User: The target is a bacterial HIT family protein: MPRATNELYKGPGGTVVLPRKLFLDRADGGHLIVYPPKRVWEQSELSAVELAHWSFLVAAVGRAMIDVLPQLEGGCVNYFEAGNWALNDAAPPKGPKRALEHRRVHMHIFGRSRTAKHPAWRWGEAPKLPDYRDRNNWGKGFRPLEAKECSAIIKRARALLEGRYAAT

The starting nanobody, numbered sequentially, is: QVQLQESGGGLVQPGGSLRLSCAASGSTQSLYEMGWYRQVPGKERELVATIDTSGDTIFADSARGRFTISRGNAKNTVYLQMNNLKPEDTAVYYCWSTDYDDGDDPTWGQGTQVTVSS

Here is the predicted structure of the unmutated complex.
Amino acid sequence: MPRATNELYKGPGGTVVLPRKLFLDRADGGHLIVYPPKRVWEQSELSAVELAHWSFLVAAVGRAMIDVLPQLEGGCVNYFEAGNWALNDAAPPKGPKRALEHRRVHMHIFGRSRTAKHPAWRWGEAPKLPDYRDRNNWGKGFRPLEAKECSAIIKRARALLEGRYAAT
Amino acid sequence: QVQLQESGGGLVQPGGSLRLSCAASGSTQSLYEMGWYRQVPGKERELVATIDTSGDTIFADSARGRFTISRGNAKNTVYLQMNNLKPEDTAVYYCWSTDYDDGDDPTWGQGTQVTVSS
Repeated sequence: MPRATNELYKGPGGTVVLPRKLFLDRADGGHLIVYPPKRVWEQSELSAVELAHWSFLVAAVGRAMIDVLPQLEGGCVNYFEAGNWALNDAAPPKGPKRALEHRRVHMHIFGRSRTAKHPAWRWGEAPKLPDYRDRNNWGKGFRPLEAKECSAIIKRARALLEGRYAAT
Repeated sequence: QVQLQESGGGLVQPGGSLRLSCAASGSTQSLYEMGWYRQVPGKERELVATIDTSGDTIFADSARGRFTISRGNAKNTVYLQMNNLKPEDTAVYYCWSTDYDDGDDPTWGQGTQVTVSS
């Protein structure tokens, strides 16, 4: 199995991913995902070292997005980890859905722009995440972060990992 | 959309071996993990083994030591080598995959029957 083309970075803290199924447009803040270094169903299944490194990577990426993206000037990021809670027992394969089959710990990082235009991402309001039934259609027409933006974000995040978070 | 094609199932005597193959096709650029689950009729699907893009593996306790999972030289192909097969290994074996975009909704193959009997 070759390395996935949307992997932006892999290191001790895990993997930074540019998702294809976007929750928001790049102009509204951008969307990245960070996977932990081990495939687990709950965060508590990570060792202390794994959890620490994953937490450092998540924080470094979130800070890097703010530092790099002009649309995030005066803005922030949101960190969101949700298991697959909206799994529908009627969806294929029919029957009870279990976290073991459908869930991997992963952290969404959403840029929150003060000038976001999409109603789900307006500044000053809680984000409105897609209904699981609309997930495949929700992000159609949304633009991913660009290659130059991703490269700059990863460069900055690595500097933070090597500086601020290097003690571990 | 990812499509999964299994092959290699069949009838084998106790103590025998089988090698299952799974090839992924379609939108495979974001594949993160592939593997095998199995199901005995009337029971829940259970994990057998998985492998990710880094080569890291997870095994169910029942498979550990007897089964190996590997990536093929061919793109997006995984193999399950099953040795020292026992009657309780009789099941339908499903290839399974997830990608970074679909970590919430995995893809399943149609299954291949493995029967271990004398």

Model: All structures and binding outcomes here are computed, with no measurements behind them.

User: Is binding lower or higher after Y32F in CDR1 and Y100V in CDR3?

Model: Lower, by prediction. Binder Y32 lies against target Y35 and R39, while Y100 contacts target A4, T15, V17 and Y35 and hydrogen-bonds to E7. Both hydroxyls and one ring disappear, but the variant cannot be placed reliably, and neither swap can be blamed alone.

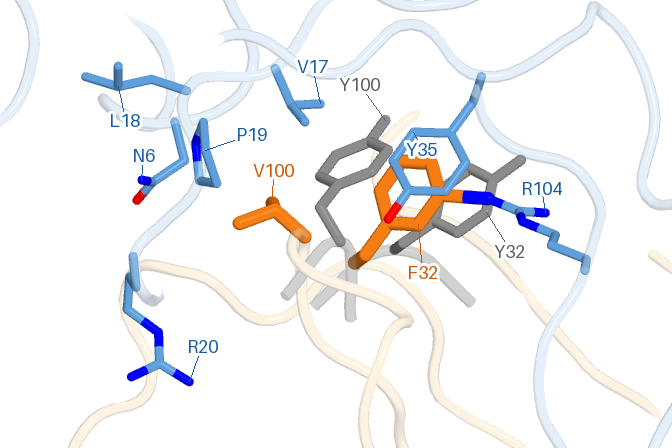
Y32F and Y100V near target V17, R20 and Y35, with old side chains gray, new ones orange and target residues blue. The close-ups each come from a single predicted structure, whose polar contacts are dashed; the text counts only contacts that most of the models share.

User: Should D105S in CDR3 go into affinity maturation?

Model: It is optional; predicted binding seems unaffected. Serine gives up a salt bridge to target R135 and only grazes H102 and Y132, suggesting that this bridge is dispensable. The start remains the working design.

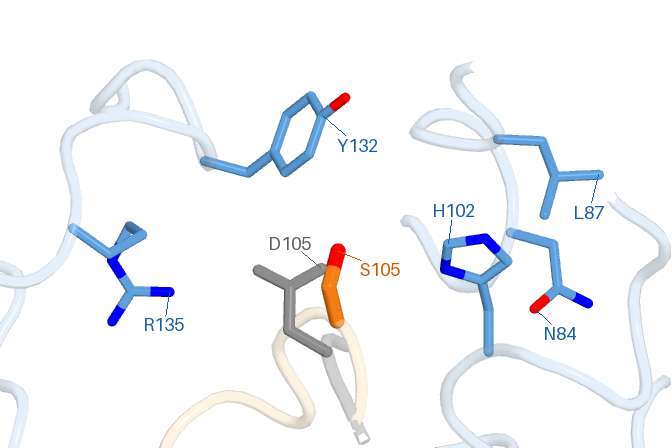
D105S near target H102, Y132 and R135.

User: Does D102E in CDR3 reduce affinity?

Model: No, predicted affinity stays about level. The longer glutamate keeps the charge but loses the salt bridge to target K21, merely brushing K21 and R135. New framework contacts may compensate. The swap is not kept.

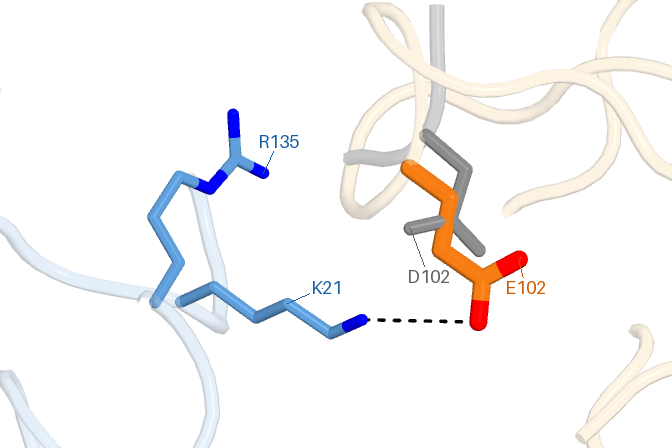
D102E near target K21 and R135.

User: Claim: the CDR3 variant G103P and the working design bind about equally. True or false?

Model: False; the variant is predicted to bind far better. Glycine hardly reaches target H102 and R103, whereas proline nestles against target Y35, R104 and H106. Framework Y37 also gains a hydrogen bond to the backbone of target E101. The ring probably fills space and stiffens the loop. G103P joins the working design.

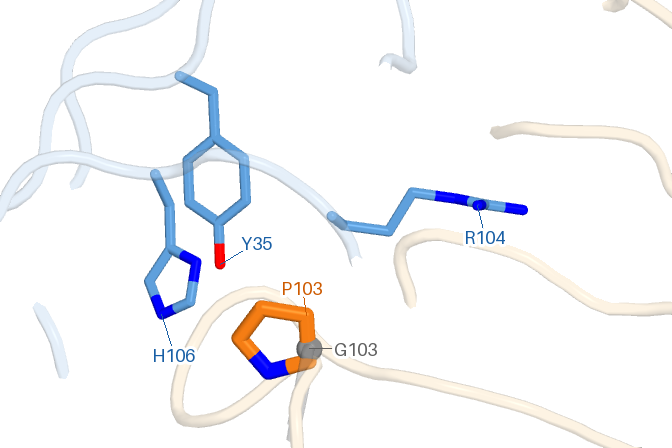
G103P near target Y35, R104 and H106.

User: Is binding lower or higher after W96F in CDR3?

Model: Neither; it is modelled as essentially the same. Tryptophan only skims target E101 and R104, and phenylalanine makes no lasting contact, so there seems little to lose. W96 stays.

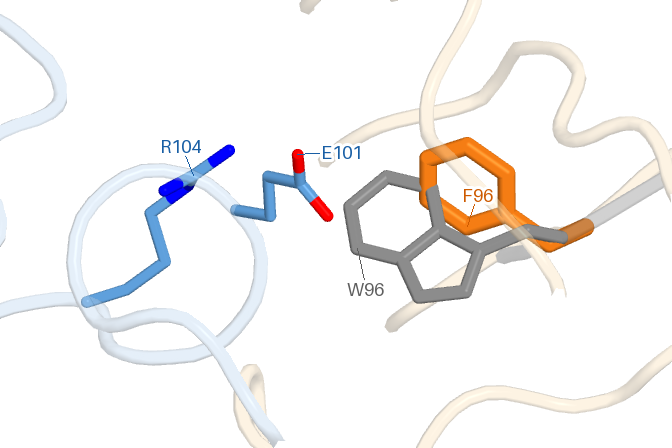
W96F near target E101 and R104.

User: Should Q29D in CDR1 and D104N in CDR3 go into affinity maturation?

Model: Yes; together they boost predicted binding, and both enter the working design. D29 keeps the backbone hydrogen bond with target T5 but no longer rests against T5 or R20. Binder D104 contacts target A86; N104 adds target W85 and a hydrogen bond to the backbone of target R104. An amide can donate such a bond where a carboxylate cannot, though neither swap's contribution is isolated.

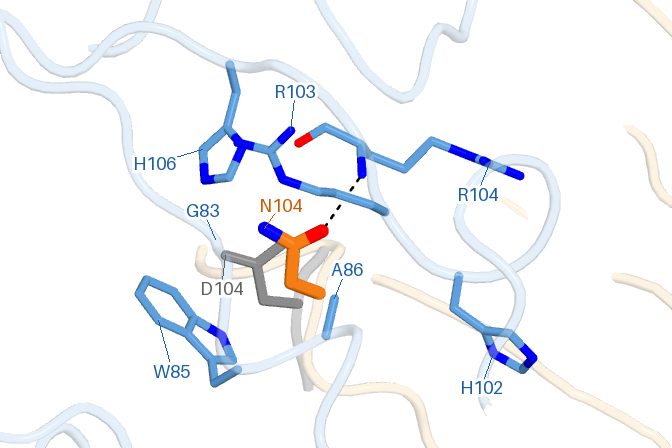
D104N near target W85, A86 and R104.

User: Do M34W in CDR1 and I51M in CDR2 reduce affinity?

Model: Yes, they reduce predicted affinity. Neither residue at position 34 touches the target consistently, and position 51 goes from grazing target M1 and R39 to grazing only R39. Binder E33 loses its packing against target R104, but the contacts offer no clear explanation.

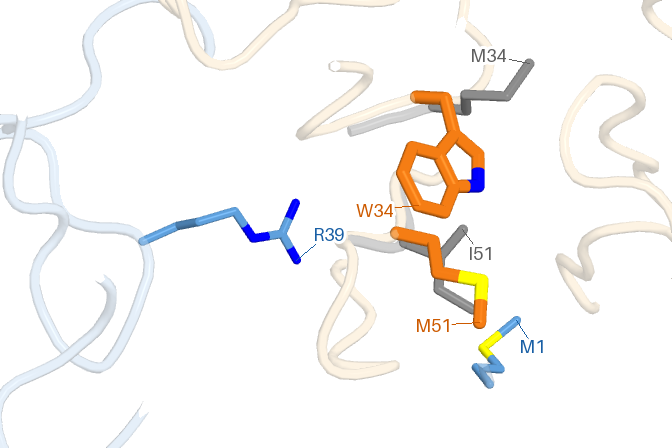
M34W and I51M with target M1 and R39.

User: Claim: the variant with I58F in CDR2 and P103E in CDR3 binds about as well as the working design. True or false?

Model: False; it is expected to bind far worse. I58 leans on target R39, and P103 on target Y35, R104 and H106. The variant has no dependable modelled position, so its contacts are unknown. Losing the proline is a plausible cause, but I58F may contribute.

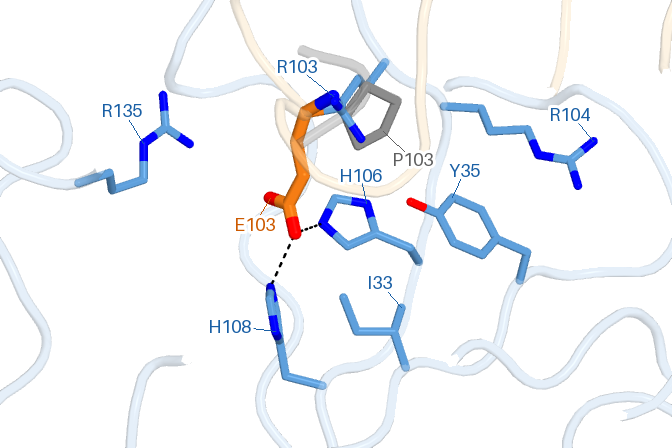
P103E near target Y35, R104 and H106.

User: Is binding lower or higher after T53K in CDR2?

Model: Lower, in the predictions. Lysine replaces a hydrogen bond to target E7 with a salt bridge. However, binder D29 and S54 lose hydrogen bonds to target T5 and K10, and Y100 loses contact with target A4. The long, positive side chain may unsettle its neighbours, outweighing the new bridge.

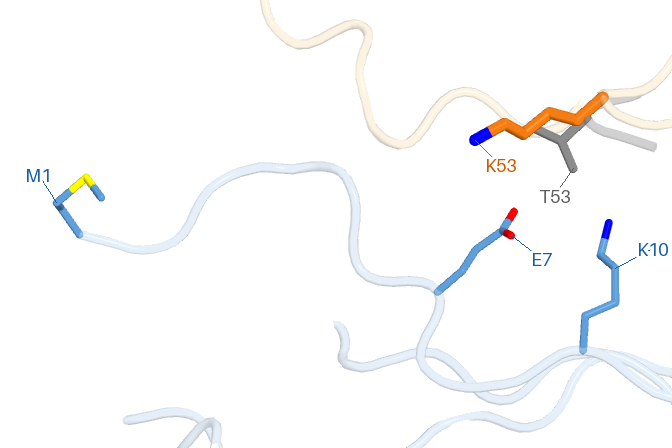
T53K near target M1, E7 and K10.

User: Should D52W in CDR2 go into affinity maturation?

Model: No; it severely undermines predicted binding. Tryptophan still lies against target R39 but cannot form aspartate's salt bridge. Binder S30 and S54 also lose hydrogen bonds to target N6 and K10. Bulk seems a poor substitute for charge here.

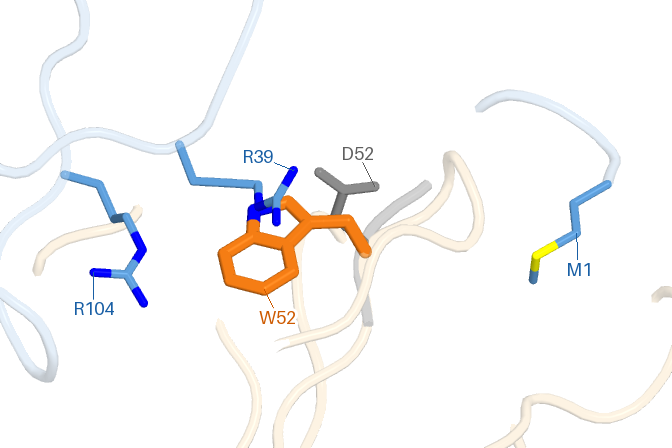
D52W near target M1, R39 and R104.

User: Do D56R and T57A in CDR2 reduce affinity?

Model: Yes, computed affinity drops sharply. D56 holds target R39 through a salt bridge and a backbone hydrogen bond; arginine instead bonds to the backbone of target P37. Alanine loses T57's faint touch on R39. Reversing a charge beside an arginine is the likelier cause, though the swaps are not separated.

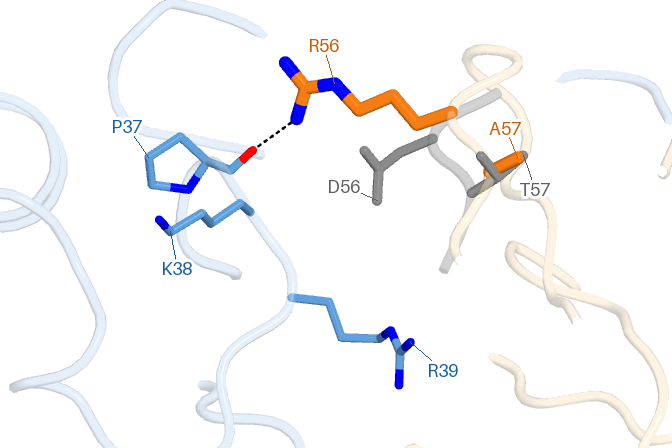
D56R and T57A near target P37, K38 and R39.

User: Claim: the CDR3 variant Y100L and the working design bind about equally. True or false?

Model: False; the variant is predicted to bind far worse. Leucine keeps the contacts with target V17 and Y35, including the backbone hydrogen bond, but loses A4 and E7. Binder D101 and D102 also lose hydrogen bonds to target K21 and W85. The site appears to need tyrosine's reach and hydroxyl as well as a hydrophobic surface.

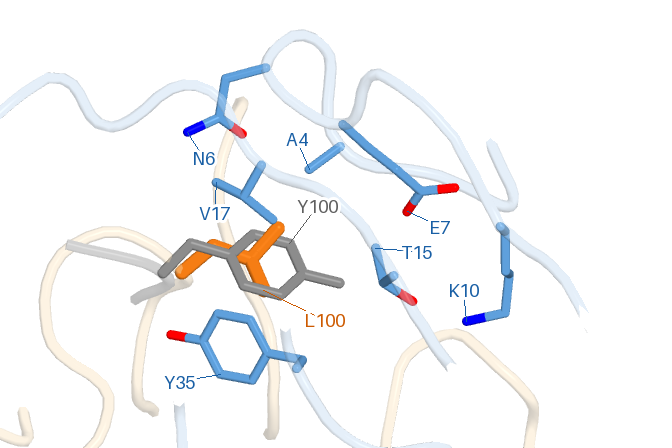
Y100L near target A4, E7, V17 and Y35.

User: Is binding lower or higher after T50E in CDR2 and P103A in CDR3?

Model: Much lower, as modelled. The swaps remove the hydroxyl that bonds to target R39 and the ring that meets target Y35, R104 and H106. The resulting complex is too uncertain to show new contacts, and either swap could be responsible.

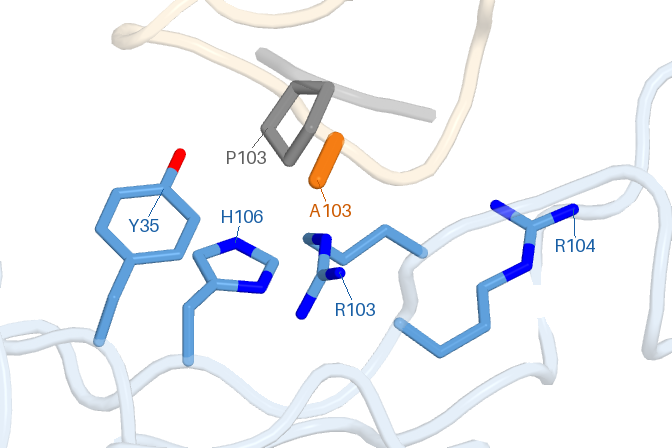
P103A near target Y35, R104 and H106.

User: Should P103N and N104D in CDR3 go into affinity maturation?

Model: No; predicted binding falls steeply. Binder N103 leaves proline's site for target R135. Binder D104 abandons target W85 and A86 for H102 and a salt bridge with R103. The loop seems to shift, and the new bridge does not make up for it.

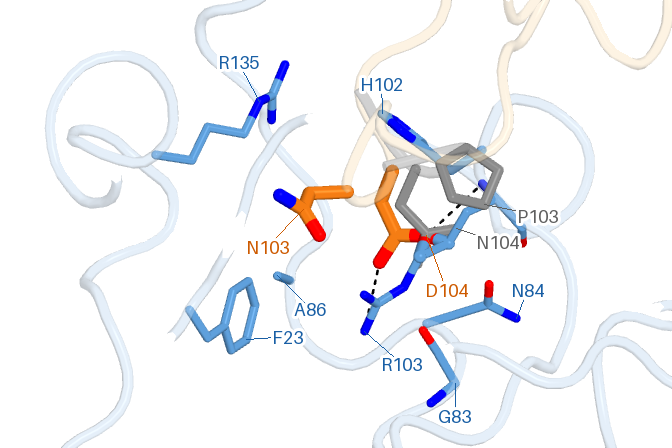
P103N and N104D near target A86, H102, R103 and R135.

User: Do W96R and D102M in CDR3 reduce affinity?

Model: Yes, they greatly reduce predicted affinity. Where tryptophan makes only glancing contact, arginine puts a positive charge beside target R104. Methionine touches target K21 and R135 but forfeits D102's hydrogen bond to W85 and salt bridge to R135. Repulsion and lost polar contacts could both contribute.

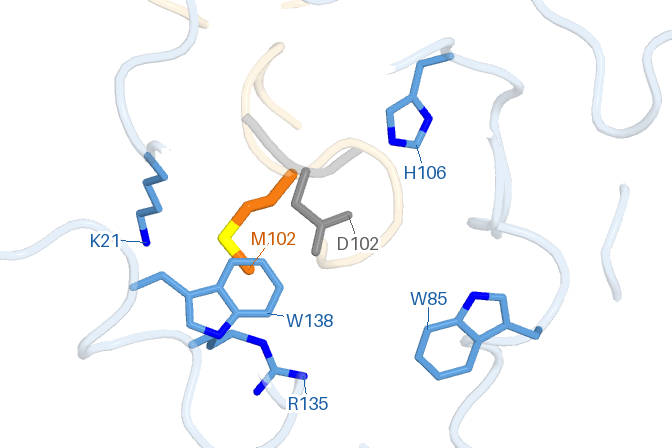
D102M near target K21, W85 and R135.

User: Which design ranks best overall?

Model: The one carrying Q29D, G103P and D104N. It has a confidently modelled interface and is predicted to bind far better than the start: QVQLQESGGGLVQPGGSLRLSCAASGSTDSLYEMGWYRQVPGKERELVATIDTSGDTIFADSARGRFTISRGNAKNTVYLQMNNLKPEDTAVYYCWSTDYDDPNDPTWGQGTQVTVSS

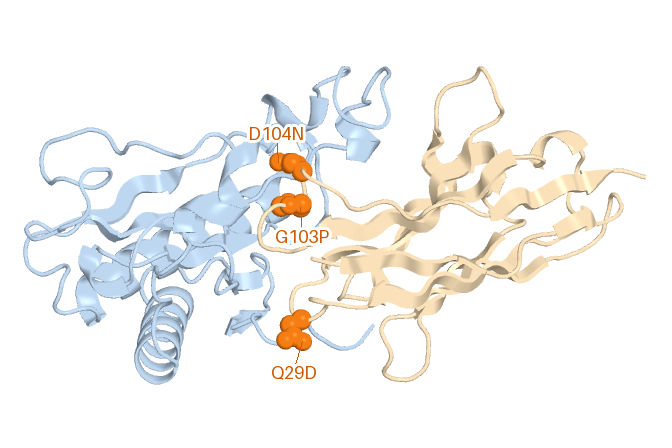
The final complex, with the target pale blue, the binder pale orange and side chains that differ from the start as orange spheres.

User: What does this target want from a binder?

Model: The predictions favor a closely fitting CDR3: tyrosine at 100 reaching target E7, and proline at 103 against target Y35, R104 and H106. Asparagine at binder 104 is favored together with aspartate at 29.

They also favor acidic and small polar side chains around target R39, supplied by binder E33, T50, D52 and D56. In the backgrounds tried, binder position 96 tolerates phenylalanine, 102 glutamate and 105 serine.

They disfavor aliphatic replacements for Y100, tryptophan at 52, and variants that replace P103 or put positive charge at 53, 56 or 96, although the evidence at 56 and 96, and for those P103 replacements, comes from paired swaps. A new salt bridge appears to be worth little when it displaces the contacts around it.